# Side-chain swaps in a minibinder for a Salinispora tail terminator

The surface this binder covers, on a tail terminator protein from Salinispora, is a stretch of beta strands and their neighbouring loops. Valines, threonines and other uncharged side chains fill much of it, with a few acidic residues among them and a proline-rich loop to one side.

Target sequence: MNLTDVMRDIAARLATIDDSWSVYPYPPGTVSAPAAVVSYPDTYTYDATYGRGSDELTLTVALVAGRVHDDSTRDQLSTWLAGTGDTSVKAGLEADEGNYTAFDSIHVAGVEFDTTTIGSNTHMVALVEVRIAGQGGQ

The starting design is a helical minibinder of 65 residues: SEFFAALLEAKNPDEVQRAANRFAEENEDDPDAEDILIILIIFLAMYKKSPETGKAFLRGFLESQ

Computed backbone of the complex, before any changes:
């Protein structure tokens, strides 16, 4: 699998789910909230299946909401992180399985929430774990 | 640059938090700093979950500069 193409395909799909978020296929120089940022994976597994021919990787999509006091922020995050719905990250990414060029399968395994404060700036962050499988060696 | 490179050498989330807070204080009047603060918020959230995941994010950010 080509990592750059995987990350771009994920970002392209995310951008079509809800256009109210800024979507970044890699960690950019600056980010404007609300945003979805596709992070580089920390692991890549060769020949993840018995008999080989399929590789796997796990990456994080970071969702950074706008300011925590904004009602639209809570509503958007709730709809993005639901397991179903037109703006669900899980449903949207998984429903397009088979249409991705860079990989064969995608599974949104879960999400971890955090409220992070730096100085006087507080934002909600959702860390979405995404598992990807695709063509490996013979 | 020097600030972000130093974050890769942080040993725990508290060191990251303190460095990020100092950056915010030093740049309080700079409107451009808010977008950099969003990067730091993502980094700190990821670092708290896993230092390796946080560092992978930060290395990717630094290489895109």
């Amino acid at each position: 699998m080509n990592l750059t193409d995987v990350m771009r395909d994920i970002a392209a799909r995310l951008a079509t789910i809800d256009d109210s978020w800024s979507v970044y296929p890699y960690p950019p120089g600056t980010v404007s909230a609300p945003a979805a940022v596709v992070s580089y994976p920390d692991t890549y597994t060769y020949d993840a299946t018995y008999g080989r021919g399929s590789d796997e990787l796990t990456l994080t999509v970071a969702l950074v909401a706008g300011r925590v006091h904004d009602d639209s922020t809570r509503d958007q995050l709730s709809t993005w992180l639901a397991g179903t719905g037109d703006t669900s990250v899980k449903a949207g990414l998984e429903a397009d399985e088979g249409n991705y060029t860079a990989f064969d399968s995608i599974h949104v395994a879960g999400v971890e929430f955090d409220t992070t404060t730096i100085g006087s700036n507080t934002h909600m962050v959702a860390l979405v774990e995404v598992r990807i499988a695709g063509q490996g060696g013979q | 640059s020097e600030f972000f490179a130093a974050l890769l050498e942080a040993k725990n989330p508290d060191e990251v938090q303190r460095a990020a807070n100092r950056f915010a204080e030093e740049n309080e009047d700079d409107p451009d700093a808010e977008d950099i603060l969003i990067i730091l918020i993502i980094f700190l959230a990821m670092y708290k979950k896993s230092p390796e995941t946080g560092k992978a994010f930060l290395r990717g950010f630094l290489e895109s500069q």

Every structure and outcome here is a model's prediction, and none has been tested in the lab. Each mutant is built on the current lead, the best design so far, and compared with it.

## I38Q and F61P

Binder I38, in helix 3, rests against target V31, V64 and H123, while F61, in helix 4, covers target P28 and G29. Upon I38Q and F61P, the complex is predicted to form about as readily, so the starting design stays.

Q38 keeps only V31, whereas P61 adds target P27 to its contacts. Gains and losses may cancel, or neither large side chain may be essential.

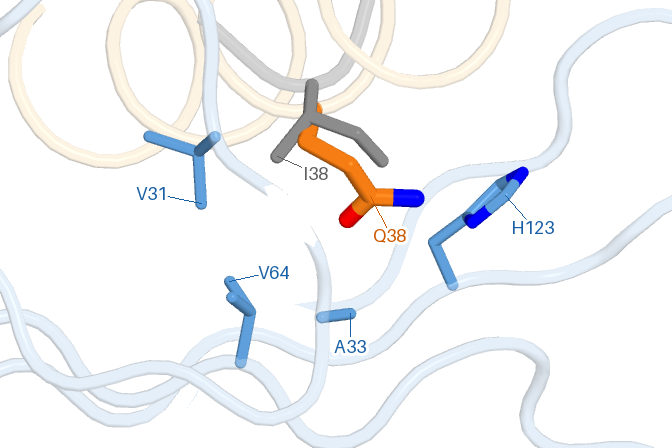
I38Q near target V31, V64 and H123, with the old side chain gray, the new one orange and the target's residues blue. In every panel, a dashed line is a polar contact in that particular model; the text counts only contacts that most of the models share.

## A45I and F57D

Binder A45 sits against target D114 and V125, and F57 lies on target P27. Under A45I and F57D, predicted affinity moves downward, and both swaps are dropped.

The model cannot place this mutant reliably. A branched side chain may crowd the alanine's space, and aspartate puts a charge against a nonpolar proline ring. Either could be responsible.

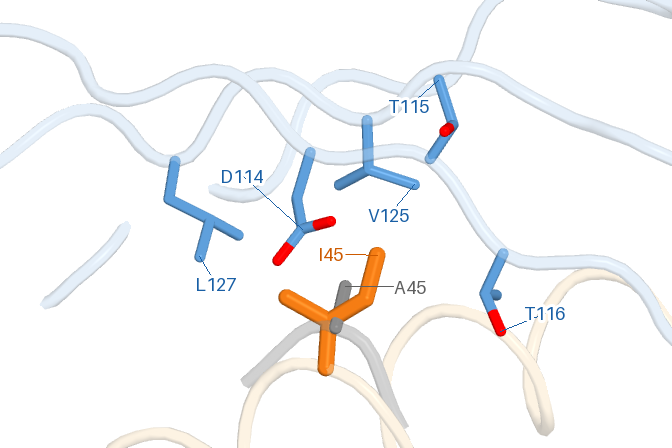
A45I beside target D114, T116, V125 and L127.

## D35S

Binder D35, in helix 3, leans on target loop residues T30 and V31. The computed verdict on D35S is affinity-enhancing, and this mutant becomes the current lead.

S35 hydrogen-bonds to the backbone of V31, and binder I38 shifts from target H123 toward S32 and A33. A small, neutral hydroxyl probably nestles against this loop more comfortably than a carboxylate, which is costly to take out of water.

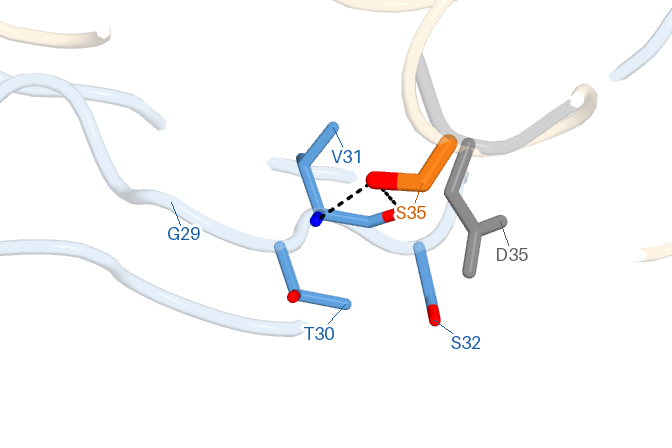
D35S beside target T30, V31 and S32.

## I42S and M46I

Binder I42 meets target V64, and M46 reaches across target S39, T60 and L127. Against the target, the I42S and M46I variant is predicted to perform worse than the current lead, and it is set aside.

S42 touches target V37 instead, while I46 only grazes target S39, A62 and L127. Both swaps shorten a nonpolar side chain, probably leaving the strands less well covered.

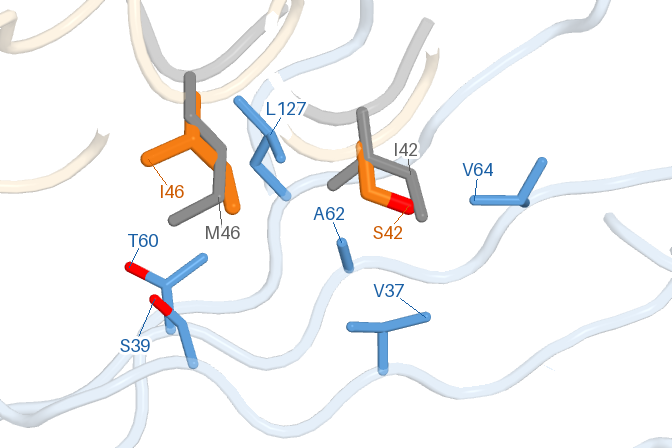
M46I and I42S among target V37, S39, T60, V64 and L127.

## E34W, L37I, A45L and F61I

Binder E34 brushes target R67, and L37 brushes I118 and N121. A45 faces target D114 and V125, and F61 touches G29. Following E34W, L37I, A45L and F61I, the modelled complex shows greatly impaired binding, so the lead is unchanged.

W34 spreads over target R67, N121 and H123, I37 settles on I118, L45 meets T116 and V125, and I61 moves to P27 and P28. New contacts clearly don't guarantee a better design. Enlarging A45 is again a suspect, though not an isolated one.

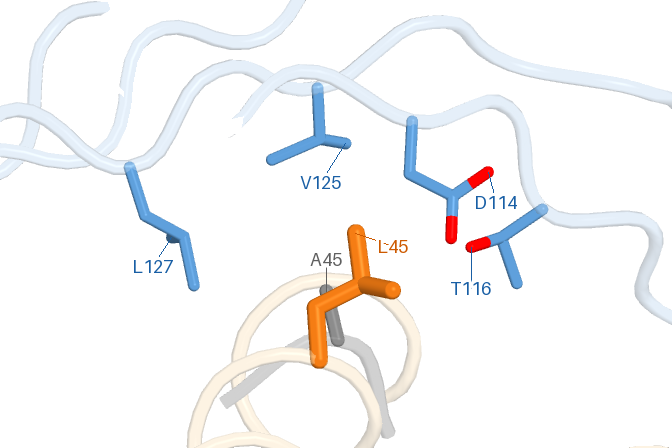
A45L beside target D114, T116 and V125.

## K48N and E63S

Binder K48 forms a salt bridge with target D114, while E63 only skims target Y40. Upon K48N and E63S, the complex is expected to form less readily, and neither swap is kept.

Neither new residue holds a lasting contact with the target. The lost charge pair is the likelier cause, since asparagine is both shorter than lysine and neutral.

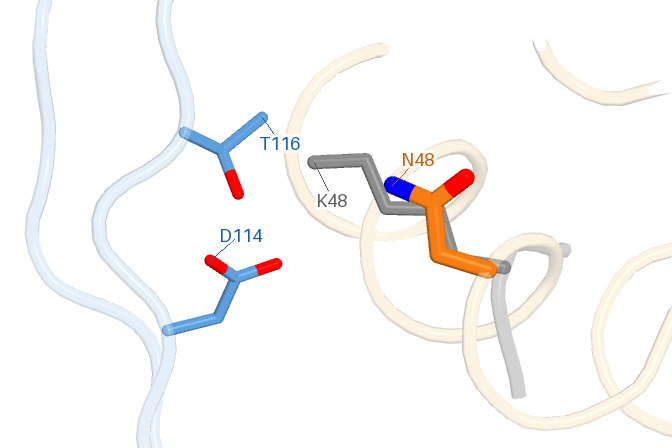
K48N near target D114 and T116.

## A20H and E34D

Binder A20, in helix 2, lies against target I118, and E34 is at the fringe of target R67. Under A20H and E34D, computed affinity falls steeply, and the mutant is discarded.

No dependable bound structure emerges. A histidine ring may not fit where a methyl group met I118, though shortening E34 could also contribute.

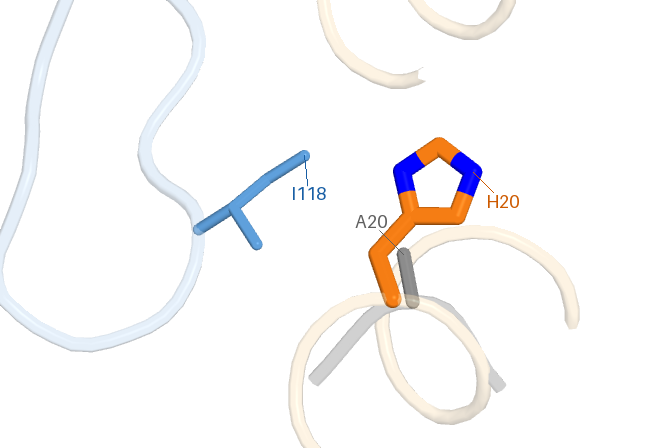
A20H next to target I118.

## S64N

Binder S64 hydrogen-bonds to the backbone of target P27 and touches P28. The prediction for S64N is roughly affinity-neutral, so serine stays for now.

N64 keeps the hydrogen bond and rests against target Y26. Either small polar side chain seems able to do this job.

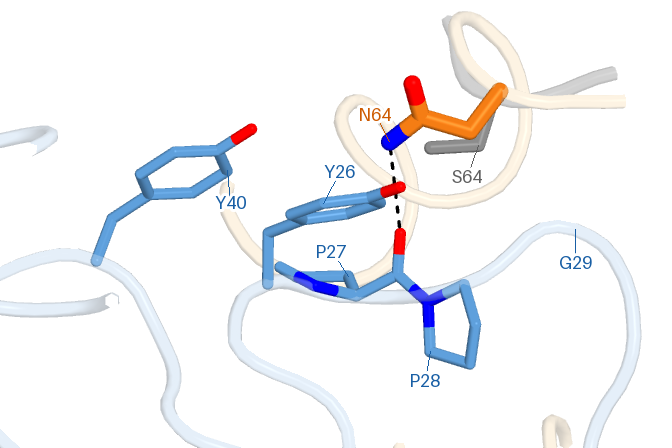
S64N beside target Y26, P27 and P28.

## I42L

Binder I42 sits on target V64. Against the target, the I42L variant is predicted to perform on par with the current lead, which stays in place.

L42 touches both V64 and target V125, while binder M46 loses target T60. Given the earlier serine mutant, nonpolar bulk may matter more here than exact branching.

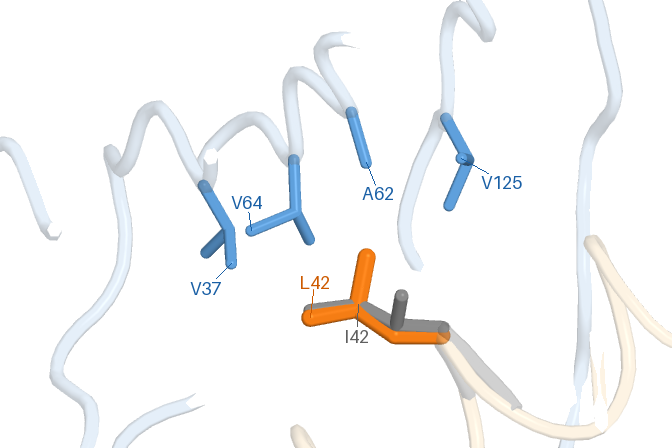
I42L among target V37, A62, V64 and V125.

## F57V

Binder F57 lays its ring against target P27. Following F57V, the complex shows severely impaired binding in the model, and phenylalanine is retained.

V57 still reaches P27, but binder I39 loses target P28 and binder K49 loses target E112. Aromatic rings stack well on proline, and valine probably fills too little of this space.

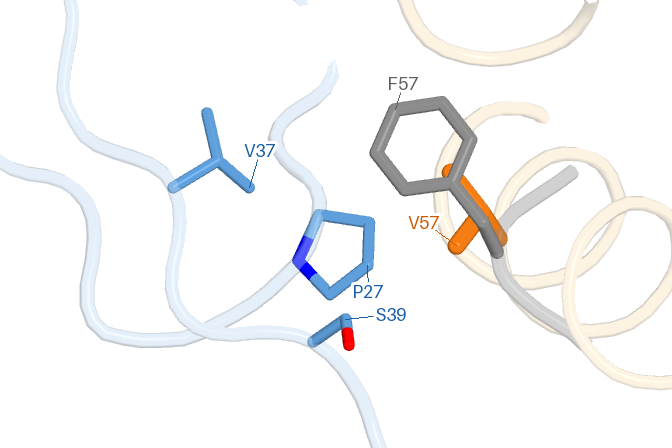
F57V near target P27, V37 and S39.

## L37I and T53Q

Binder L37 makes only glancing contact with target I118 and N121, and T53 hydrogen-bonds to target D42. Upon L37I and T53Q, the complex is predicted to form more readily, and both swaps enter the current lead.

I37 sits more firmly on I118 and N121. The longer Q53 keeps the bond to D42, lies against that residue and adds a hydrogen bond to target T60. Either swap could help, and the earlier four-swap mutant containing L37I cannot tell us which.

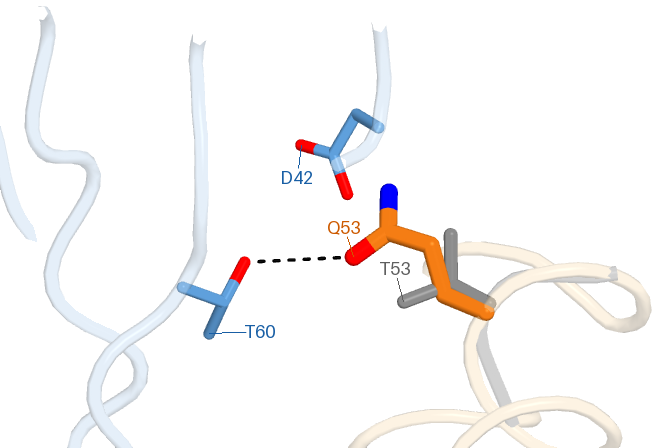
T53Q with target D42 and T60.

## F4Y

Binder F4, in helix 1, has no consistent contact with the target. Under F4Y, predicted affinity hardly moves, and the swap is not adopted.

Y4 also stays clear of the interface, so its added hydroxyl presumably has nothing on the target to act on.

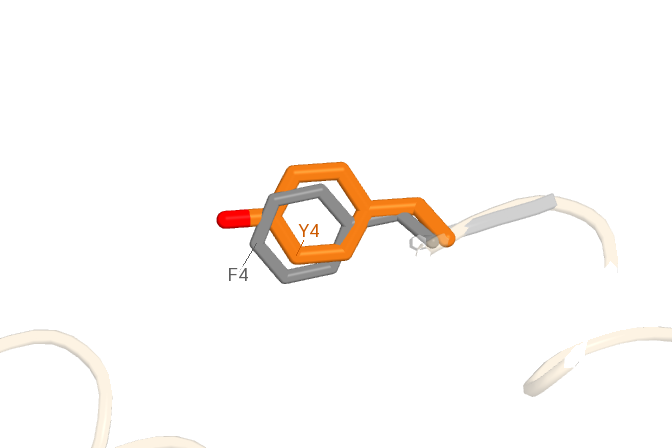
F4Y, with no target residue close enough to be drawn.

## F57Y

Binder F57 is still paired with target P27. The computed call on F57Y is strongly affinity-reducing, so the lead stands.

Y57 keeps the P27 contact, but binder I39 and S64 both lose target P28. The hydroxyl may be hard to accommodate and nudge the loop aside. Together with the valine result, this suggests a site sensitive to both size and polarity.

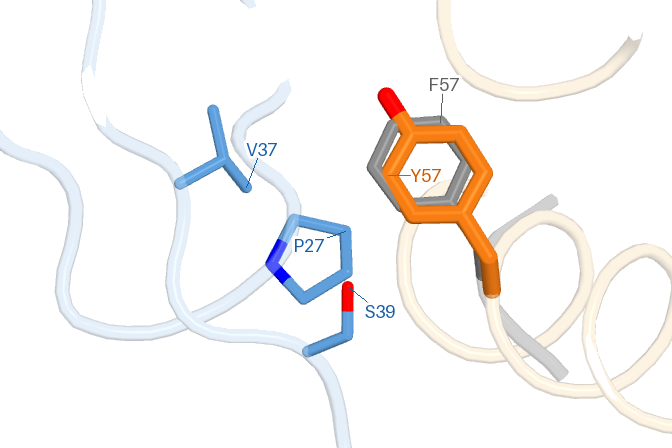
F57Y near target P27, V37 and S39.

## I41T, E52R, A56L and S64N

Binder I41 contacts target T116, I118 and H123. E52 has no regular partner, A56 grazes target Y40, and S64 bonds to the backbone of target P27. Against the target, the variant with I41T, E52R, A56L and S64N is predicted to outperform the current lead, and all four swaps are carried forward.

T41 keeps T116 and H123, and R52 gains a hydrogen bond to the backbone of target D42. L56 lightly touches target Y40 and P41, while N64 keeps its bond and meets Y26. Trading a negative charge for a positive one near D42 plausibly helps, and threonine may suit its fairly polar neighbours. Only S64N has been tried alone, with little effect, so the credit remains unassigned.

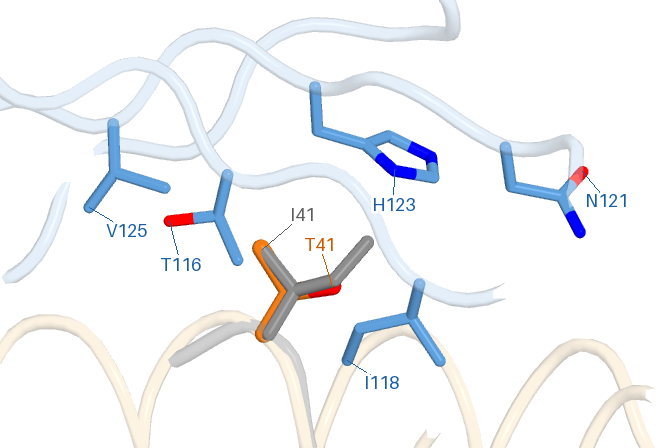
I41T beside target T116, I118 and H123.

## L40F, T41N, K48H and L56M

Binder L40 skims target I118, T41 meets T116 and H123, K48 pairs with D114, and L56 skims Y40 and P41. Following L40F, T41N, K48H and L56M, modelled binding is much weaker, and none of the swaps survives.

F40 presses on I118, N41 adds hydrogen bonds to T116, and M56 behaves much like leucine. H48 offers D114 a hydrogen bond in place of the salt bridge. That lost charge echoes K48N, but may not account for the whole drop.

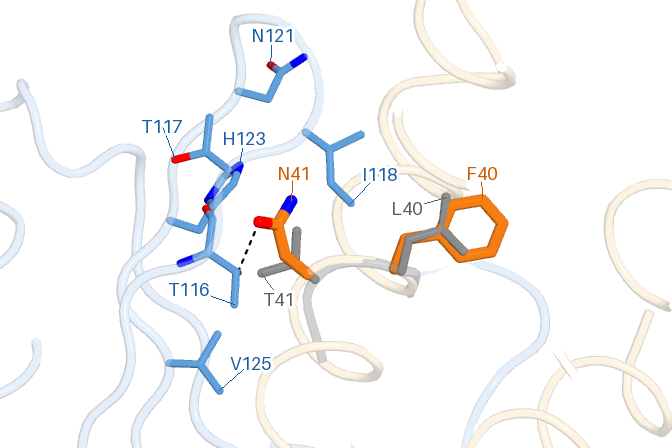
T41N and L40F near target T116, I118 and H123.

## K49R

Binder K49 lies alongside target E112. Upon K49R, the complex is expected to form about as readily, so lysine remains.

R49 makes a salt bridge with E112, hydrogen-bonds to target T60 and touches L127. The contacts don't explain why this brings no clear gain.

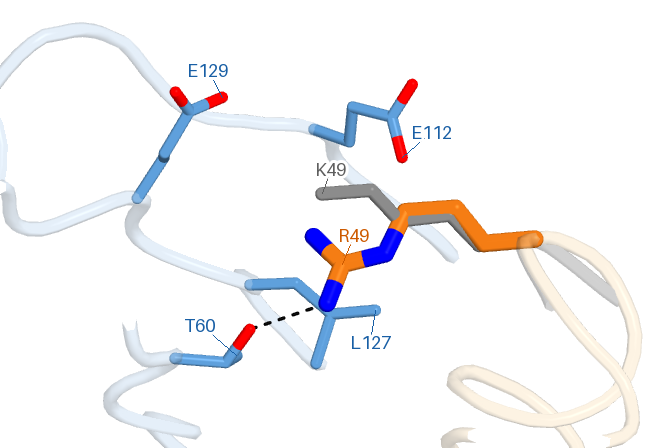
K49R among target T60, E112 and L127.

## N21F and G60H

Binder N21 hydrogen-bonds to the backbone of target G119, and G60 just reaches target P27 and Y40. Under N21F and G60H, predicted affinity declines, and the lead is kept.

F21 touches G119 but cannot make the side-chain hydrogen bond. H60 fits against P27 and Y40, while binder Q53 loses its bond to target D42. Polar contacts traded for bulk may explain the decline.

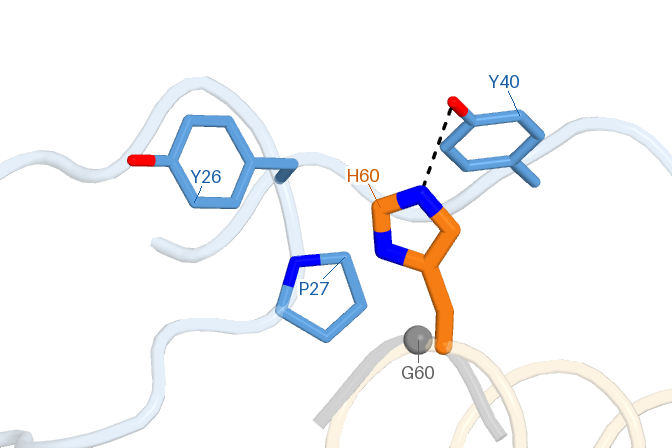
G60H near target Y26, P27 and Y40.

## N21T, E34K, L44M and F61L

Binder N21 bonds to target G119, E34 brushes R67, L44 rests on T116, and F61 touches G29. Together, N21T, E34K, L44M and F61L are predicted to be sharply affinity-reducing, and all are dropped.

T21 loses the hydrogen bond, and K34 finds no stable partner, perhaps repelled by R67. M44 adds target I118, and L61 shifts to target P28. No single cause can be picked out.

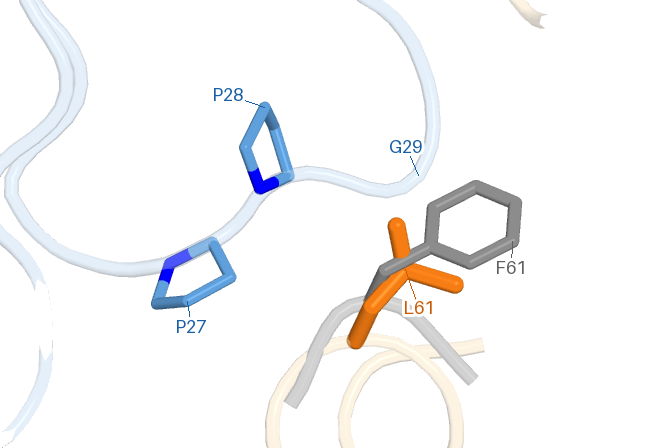
F61L beside target P27, P28 and G29.

## E9R and M46L

Binder E9, in helix 1, makes no sustained target contact, while M46 spans target S39, T60 and L127. Against the target, the E9R and M46L variant is predicted to roughly match the current lead, and does not replace it.

R9 stays out of the interface. L46 keeps only L127, which binder A45 now touches too. Methionine's full reach therefore seems dispensable, provided L127 stays covered.

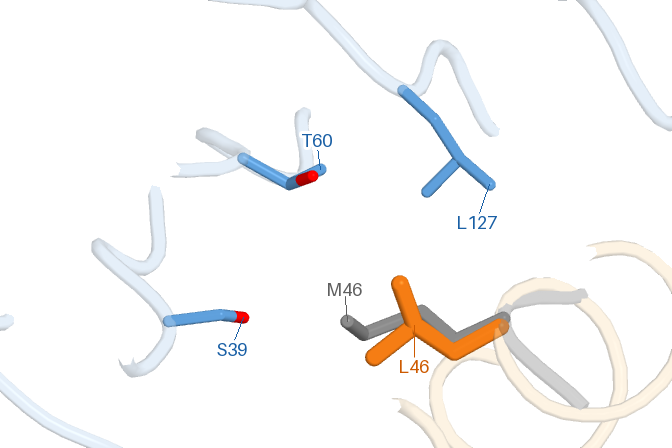
M46L near target S39, T60 and L127.

## The final design

The best design carries D35S, L37I, I41T, E52R, T53Q, A56L and S64N. It is predicted to bind far better than the start, and its interface is modelled with confidence.

Final sequence: SEFFAALLEAKNPDEVQRAANRFAEENEDDPDAESIIIILTIFLAMYKKSPRQGKLFLRGFLENQ

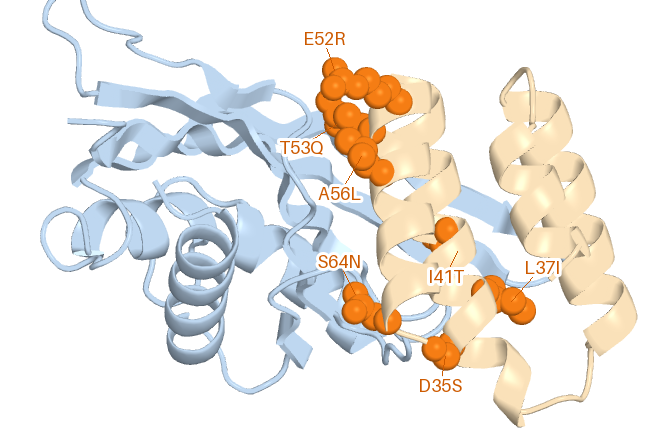
The whole final complex, with the target pale blue, the binder pale orange and the side chains that differ from the start as orange spheres.

## What this target wants from a binder

The predictions favor a largely nonpolar helix 3 laid across the strands, with isoleucine or leucine at binder position 42 against target V64, and methionine or leucine at 46 against target L127. Phenylalanine at 57, on target P27, is the clearest requirement, since valine and tyrosine each fare far worse alone.

Around this core, they favor well-placed polar groups. Serine at binder position 35, bonding to the backbone of target V31, is the one improvement traced to a single swap. Lysine at 48 pairs with target D114, and serine or asparagine at 64 serves the backbone of target P27. Arginine at 52 and glutamine at 53 suit target D42, while isoleucine at 37 and threonine at 41 fit the strand region around target I118 and H123, though these arrive in combinations.

The predictions argue against enlarging binder A20 or A45, shrinking I42 to serine, removing the charge of K48, or replacing N21 or E34. Those warnings all come from mutants with several swaps, so they are less certain than the one about F57. Extra contacts alone are a poor guide, as several mutants gain them and still do no better.